# Fitting a nanobody to a greasy, acidic surface

How do you cover exposed hydrophobic side chains without stranding the charged groups beside them? That is the problem at this site on an archaeal nucleotidyltransferase domain-containing protein, where tryptophan, valine and leucine sit among aspartates and glutamate.

Our target: MSKRKTSTISIKQMLEEIKTRLVSTFDPKKIILFGSYAWGDPREASDLDLYIIMKSADPPHRRTVKVVDILWDLLEEQDMDILVVTPEELETQLHKGDPFVKEIIERGEILYERDNE

Our starting nanobody: QVQLVESGGGSVQAGGSLRLSCAASGRTDDLFPTAWFRQAPGKERENVAVIGVLDGRTYYAESVKGRFTISRDNAKNTVYLQMNSLKPEDTAVYYCAAAGQDPYSPYRNKFKFYWGQGTQVTVSS

In silico complex, binder last:
Amino acid sequence: MSKRKTSTISIKQMLEEIKTRLVSTFDPKKIILFGSYAWGDPREASDLDLYIIMKSADPPHRRTVKVVDILWDLLEEQDMDILVVTPEELETQLHKGDPFVKEIIERGEILYERDNE
Amino acid sequence: QVQLVESGGGSVQAGGSLRLSCAASGRTDDLFPTAWFRQAPGKERENVAVIGVLDGRTYYAESVKGRFTISRDNAKNTVYLQMNSLKPEDTAVYYCAAAGQDPYSPYRNKFKFYWGQGTQVTVSS
Repeated sequence: MSKRKTSTISIKQMLEEIKTRLVSTFDPKKIILFGSYAWGDPREASDLDLYIIMKSADPPHRRTVKVVDILWDLLEEQDMDILVVTPEELETQLHKGDPFVKEIIERGEILYERDNE
Repeated sequence: QVQLVESGGGSVQAGGSLRLSCAASGRTDDLFPTAWFRQAPGKERENVAVIGVLDGRTYYAESVKGRFTISRDNAKNTVYLQMNSLKPEDTAVYYCAAAGQDPYSPYRNKFKFYWGQGTQVTVSS
């Protein structure tokens, strides 16, 4: 039986904390918020949907595990949908015309973008 | 859905030891960051210890540092909390918790925080 915990931070504060941790740990190229918090009508149970673009030699699931490892305590207050792609994978998906990736790029809210190459 | 089951709680005299276990069951094969929390009557729940995934790093609350040890047995998918030199102030319900994948997500990219049911630890003076 799990115990409910009272939320201590707002979604805006949580997004700033997420950004700070991801940037300091992984040096990502871009972090995009998508889904209901970016373009929809979020409800209390809505996930935070995050699309993270970063260089990595890891396979996709391993990248995601590494991200969860630094965000685990925030997951106590907020469920998350976490996608981690490399710039090369993003380019491939865009060339294929993947409608899910296209929607994220076109409608998503950029939380962070690294300056220049 | 991932299920966490604590065991090993009980009553012990001050200065004694207990080992808590948190067994994970469910549909995920990935390692999870796993934590122990405790809640004493009338107090807010507090994080006692964490064991991470990347390098097995550990965190301990100052109140338990040097007395408690968190560890993981990957073969058994189990996390332990070894509690030594117990004090009456350690009396609480102890919960294990983990961040992990939702096994019913079609993309297996959704992550949730899972709680165990809790196990009582009582330390008598």

The structures and binding effects we discuss may be plausible, but all are computed, not measured. Each trial edits the best design so far, and edited residues always belong to the nanobody.

## 1. F113V

We begin in CDR3, where Phe113 rests against the target's Trp72, Leu75 and Glu76. The predicted verdict on F113V: detrimental. No reliable binding pose emerges, but valine may be too short to span that patch.

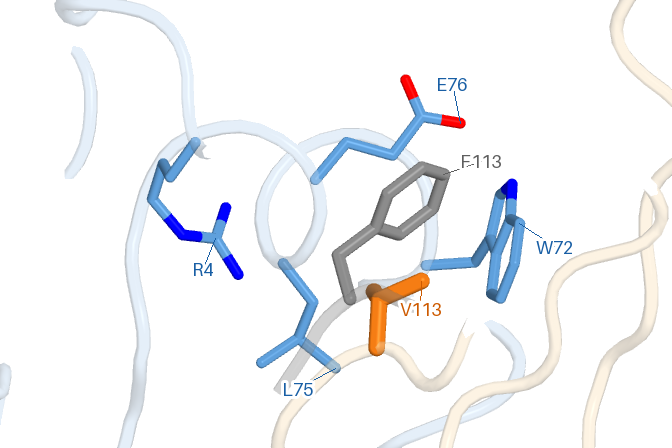
F113V beside target Trp72, Leu75 and Glu76, with the old side chain gray, the new one orange and target residues blue. In every panel, a dashed line is a polar contact in that particular model; the text follows the consensus of the predictions, so the two can differ.

## 2. A99L

Ala99, also in CDR3, touches target Trp72. When A99L is introduced, the modelled complex is weaker. Leucine reaches target Leu75 as well, and binder Asp30 gains a hydrogen bond to target His61. But binder Phe111 loses target Leu75 and Ile82, so the extra bulk may displace a useful neighbor.

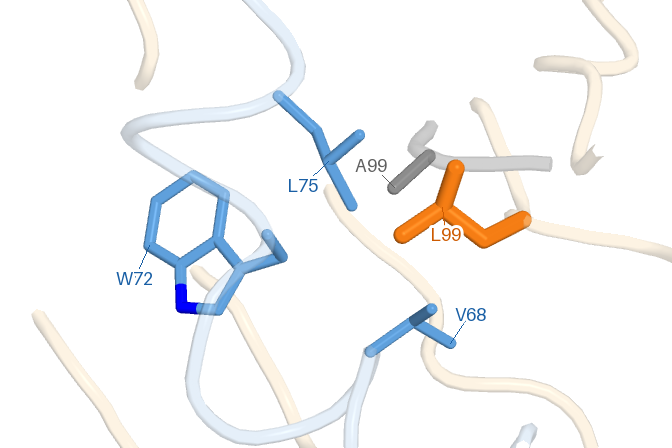
A99L beside target Val68, Trp72 and Leu75.

## 3. G52A/F111L/F113Y

Gly52 in CDR2 grazes target Asp69, and Phe113 covers the target's Trp72 patch. Phe111 nestles among target Thr64, Val68, Leu75 and Ile82, its backbone bonded to target Met80. For G52A/F111L/F113Y, predicted binding deteriorates sharply. Without a dependable pose, we cannot divide the blame among these edits.

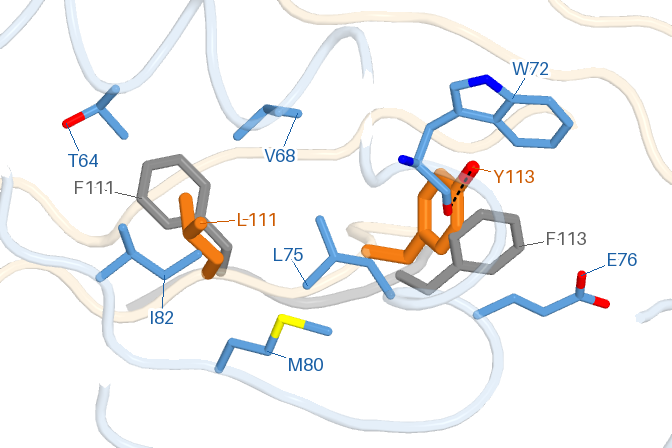
F111L and F113Y among target Val68, Trp72, Leu75 and Ile82.

## 4. S105R/N109I/F113R

In CDR3, Ser105 has no stable contact, Asn109 pairs backbones with target Ile82 and touches Leu83, and Phe113 lies against target Trp72. With S105R/N109I/F113R, the modelled complex seems far more loosely bound. Its geometry is uncertain. A charge on the hydrophobic patch could be costly, though nothing isolates that effect.

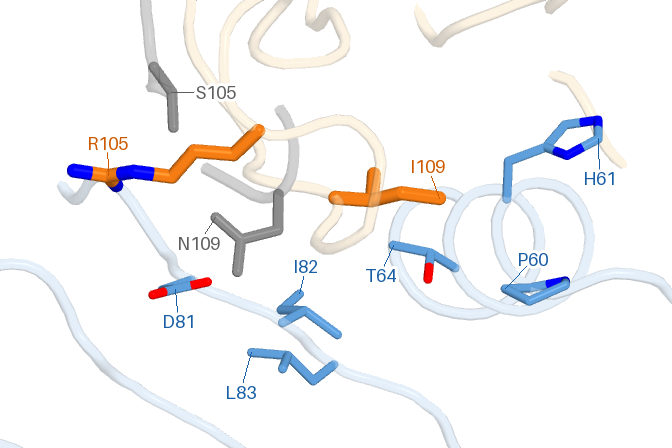
N109I and S105R with target His61, Thr64, Ile82 and Leu83.

## 5. N109W

Now take Asn109 alone, beside the target strand carrying Ile82 and Leu83. The computed verdict on N109W is unfavorable. The backbone bond survives, but the Leu83 contact goes, and binder Ala99 loses target Trp72. Perhaps an indole fits poorly along this strand.

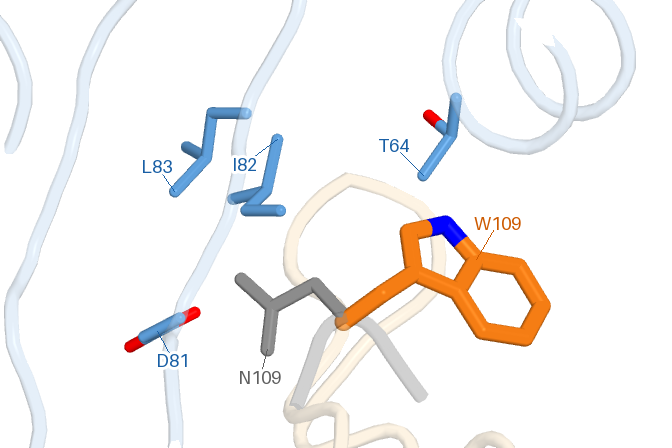
N109W beside target Thr64, Asp81, Ile82 and Leu83.

## 6. P33E

Pro33 in CDR1 sits against the target's helical Val68, Asp69 and Trp72. When P33E is introduced, the predicted complex is much weaker. There is no trustworthy pose to inspect, but glutamate would plausibly repel Asp69, and losing proline may loosen the loop.

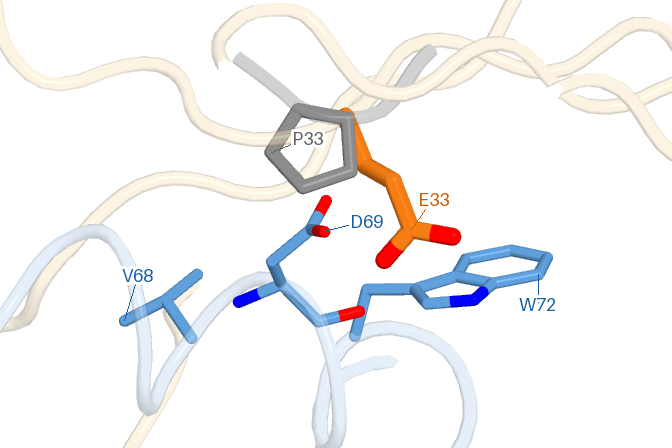
P33E laid onto the earlier design's pose, beside target Val68, Asp69 and Trp72.

## 7. F113M

We return to Phe113, against target Trp72, Leu75 and Glu76. For F113M, binding is predicted to improve. Methionine keeps those partners, although binder Pro33 loses target Val68 and binder Ala99 loses Trp72. Its long, flexible chain may follow this surface where valine falls short. We carry F113M forward.

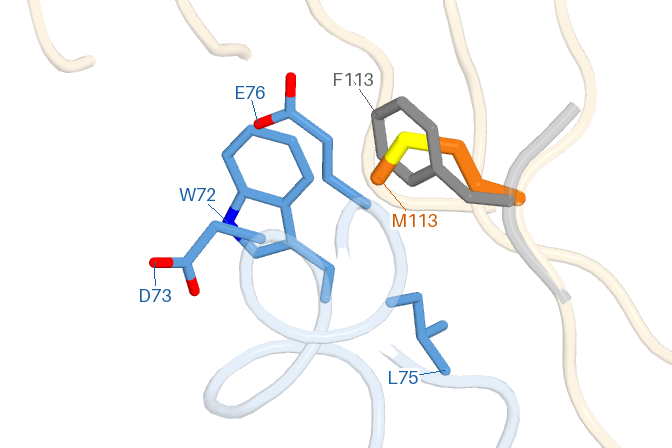
F113M beside target Trp72, Leu75 and Glu76.

## 8. G52L

Gly52, lacking a side chain, only brushes target Asp69. With G52L, the modelled complex seems more tightly bound. Leucine presses against Asp69, and binder Pro33 regains target Val68, suggesting that a gap beside the helix is filled. G52L joins the best design so far.

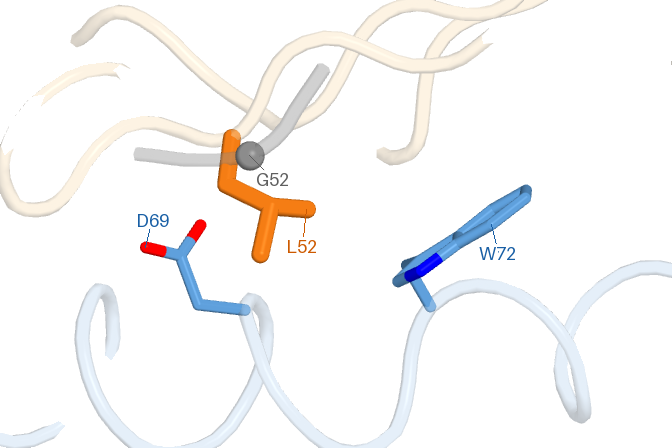
G52L beside target Asp69 and Trp72.

## 9. R57S

Arg57 in CDR2 makes no lasting contact with the target. The predicted verdict on R57S: inconsequential. Serine makes none either, which probably explains the indifference. We keep arginine.

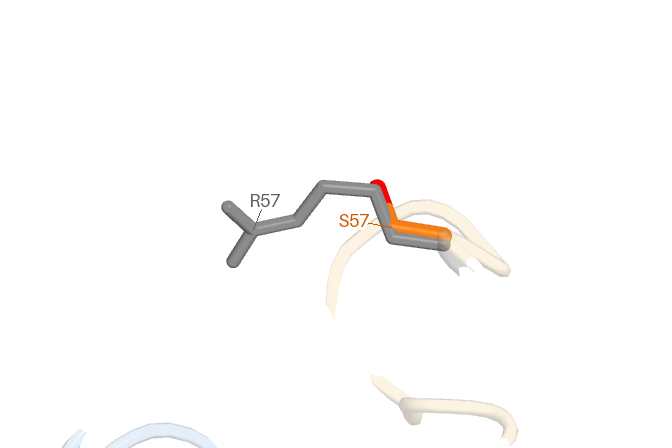
R57S, with no target residue close enough to draw.

## 10. P33Y/V50I/F111L

Pro33 and CDR2's Val50 both touch target Trp72, while Phe111 lies between the target's helix and strand. When P33Y/V50I/F111L is introduced, the computed complex is far weaker. No convincing pose remains. Both variants containing F111L fare badly, but neither tests it alone.

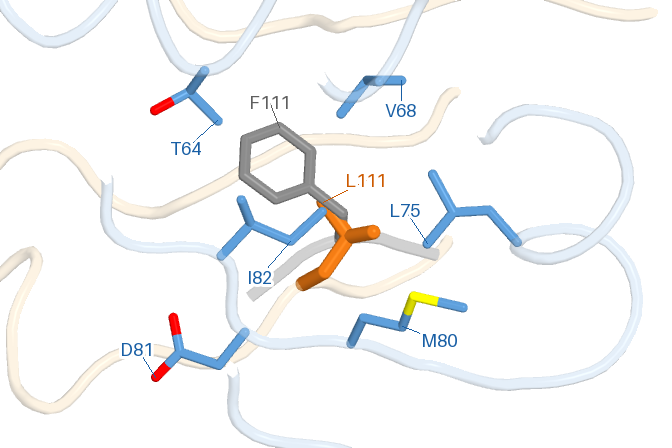
F111L among target Thr64, Val68, Leu75 and Ile82.

## 11. D30S

Asp30 in CDR1 now just skims target His61. For D30S, predicted binding is essentially unchanged. Serine skims the same residue, so this contact seems to matter little. Asp30 stays.

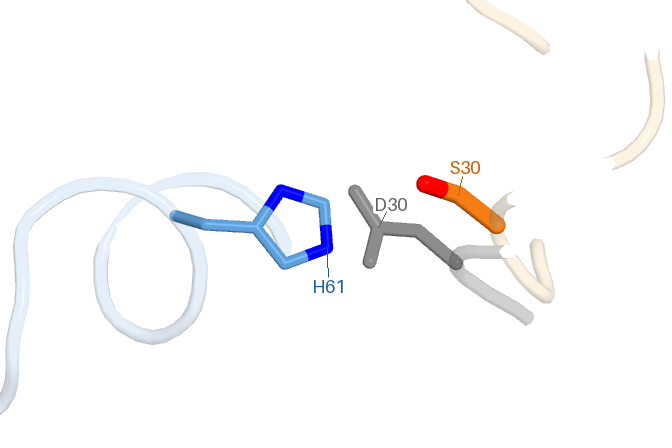
D30S beside target His61.

## 12. V53G/D102L/K112R

Val53 in CDR2 touches target Val65 and Asp69, with a backbone hydrogen bond to the latter. In CDR3, Asp102 has no steady partner, and Lys112 hardly reaches target Leu75 and Asp79. With V53G/D102L/K112R, the predicted complex seems tighter.

Gly53 keeps the backbone bond, Leu102 stays unengaged, and Arg112 forms a salt bridge with Asp79. Binder Arg108 also gains salt bridges to target Asp47 and Asp81, while binder Asn109 trades its contact with target Leu83 for a backbone bond to Asp81. Better charge pairing is a plausible reason, but no single edit can claim the credit. All three go forward.

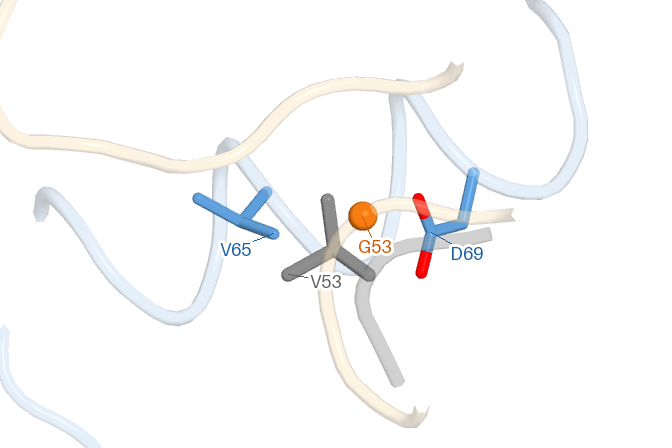
V53G beside target Val65 and Asp69.

## 13. L54A

Leu54 in CDR2 leans on target Arg62, Val65 and Lys66, its backbone bonded to Asp69. The computed verdict on L54A is neutral. Alanine retains Lys66 and Asp69 and adds a backbone hydrogen bond to Arg62, perhaps offsetting the lost packing. We keep leucine.

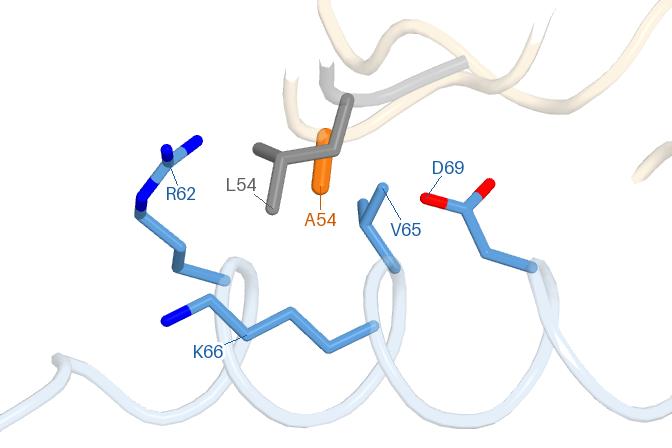
L54A beside target Arg62, Val65, Lys66 and Asp69.

## 14. P33T/Y107I/N109D

Pro33 rests on the target helix, and CDR3's Tyr107 on target Phe100. Asn109 now hydrogen-bonds to target Thr64, Asp81 and Ile82. When P33T/Y107I/N109D is introduced, the modelled complex is much weaker.

Thr33 bonds to target Asp69 but loses Val68, Ile107 leaves Phe100, and Asp109 keeps only the backbone pairing with Ile82. Binder Arg108 also loses its bridge to target Asp47. A new negative charge may disturb this acidic region, though any of the edits could contribute.

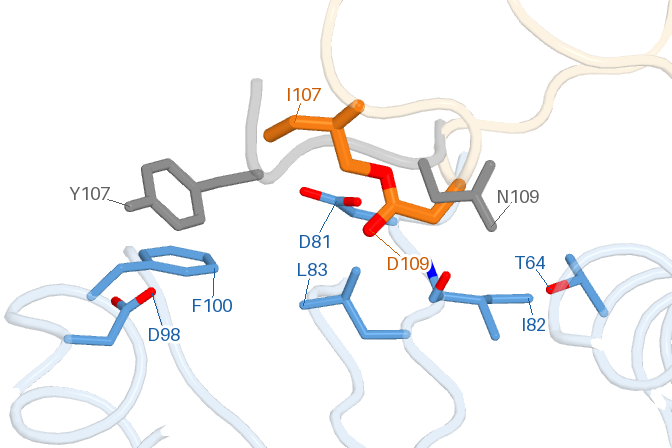
N109D and Y107I with target Thr64, Asp81, Ile82 and Phe100.

## 15. L31I

Leu31 in CDR1 makes glancing contact with target Val65. For L31I, binding is expected to stay about the same. Isoleucine is equally peripheral. Binder Arg108 loses its bridge to target Asp47, suggesting that this bridge is dispensable. Leu31 remains.

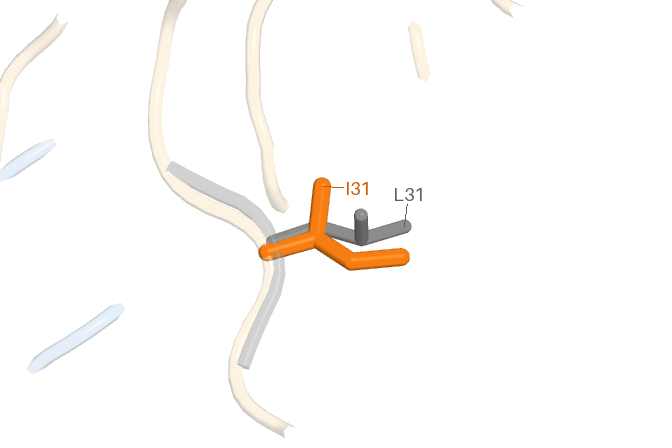
L31I, with no target residue near enough to show.

## 16. D30S/F32I/N109L

In CDR1, Asp30 touches target His61, and Phe32 covers target Val65 and Val68. Asn109 holds its hydrogen bonds to target Thr64, Asp81 and Ile82. With D30S/F32I/N109L, the computed complex seems far looser.

Both CDR1 positions disengage. Leu109 touches Thr64 but keeps only the backbone bond to Ile82. CDR3 gains contacts with target Pro60, Val84 and Val85 while losing others with Phe100 and Asp47. Lost packing and lost hydrogen bonds may both matter, since D30S alone appears neutral in an earlier design. We keep none of these edits.

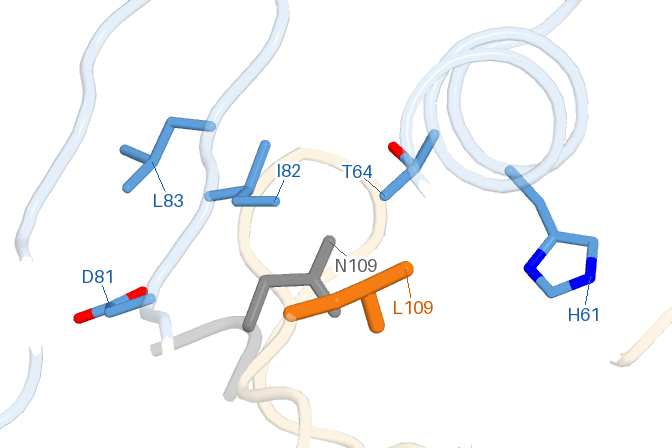
N109L beside target Thr64, Asp81, Ile82 and Leu83.

## What this target wants

The overall best design carries G52L/V53G/D102L/K112R/F113M and is predicted to bind far better than the start, with a confidently modelled interface.

Its sequence: QVQLVESGGGSVQAGGSLRLSCAASGRTDDLFPTAWFRQAPGKERENVAVILGLDGRTYYAESVKGRFTISRDNAKNTVYLQMNSLKPEDTAVYYCAAAGQLPYSPYRNKFRMYWGQGTQVTVSS

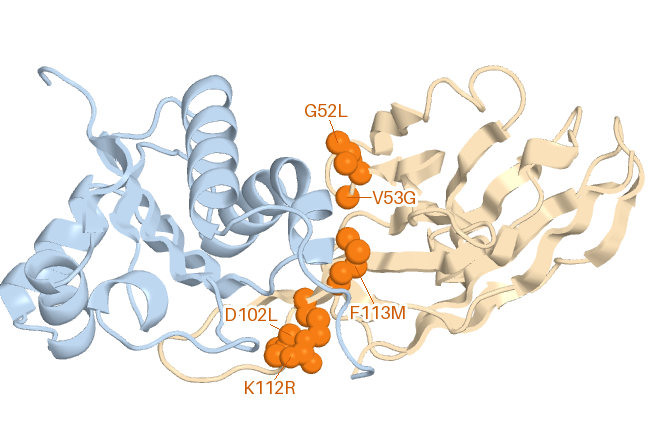
The final complex, with the target pale blue, the binder pale orange and side chains that differ from the start as orange spheres.

Along the target's helix, the predictions favor hydrophobic side chains of the right shape. Binder Pro33, Val50 and a flexible Met113 surround target Trp72, while binder Phe32 and Phe111 cover target Val68. Target Asp69 takes packing from binder Leu52 and backbone hydrogen bonds from positions 53 and 54.

Along the target's strand, they favor backbone pairing through binder positions 109 and 111, with a compact, neutral asparagine at 109. Binder Arg108, Lys110 and Arg112 supply positive charges for the surrounding aspartates.

The predictions argue against glutamate at binder position 33, added bulk at 99 or 109, and a short, branched side chain at 113. Replacing the binder's aromatics at 32, 107 or 111 also looks risky, though that evidence comes only from combined edits.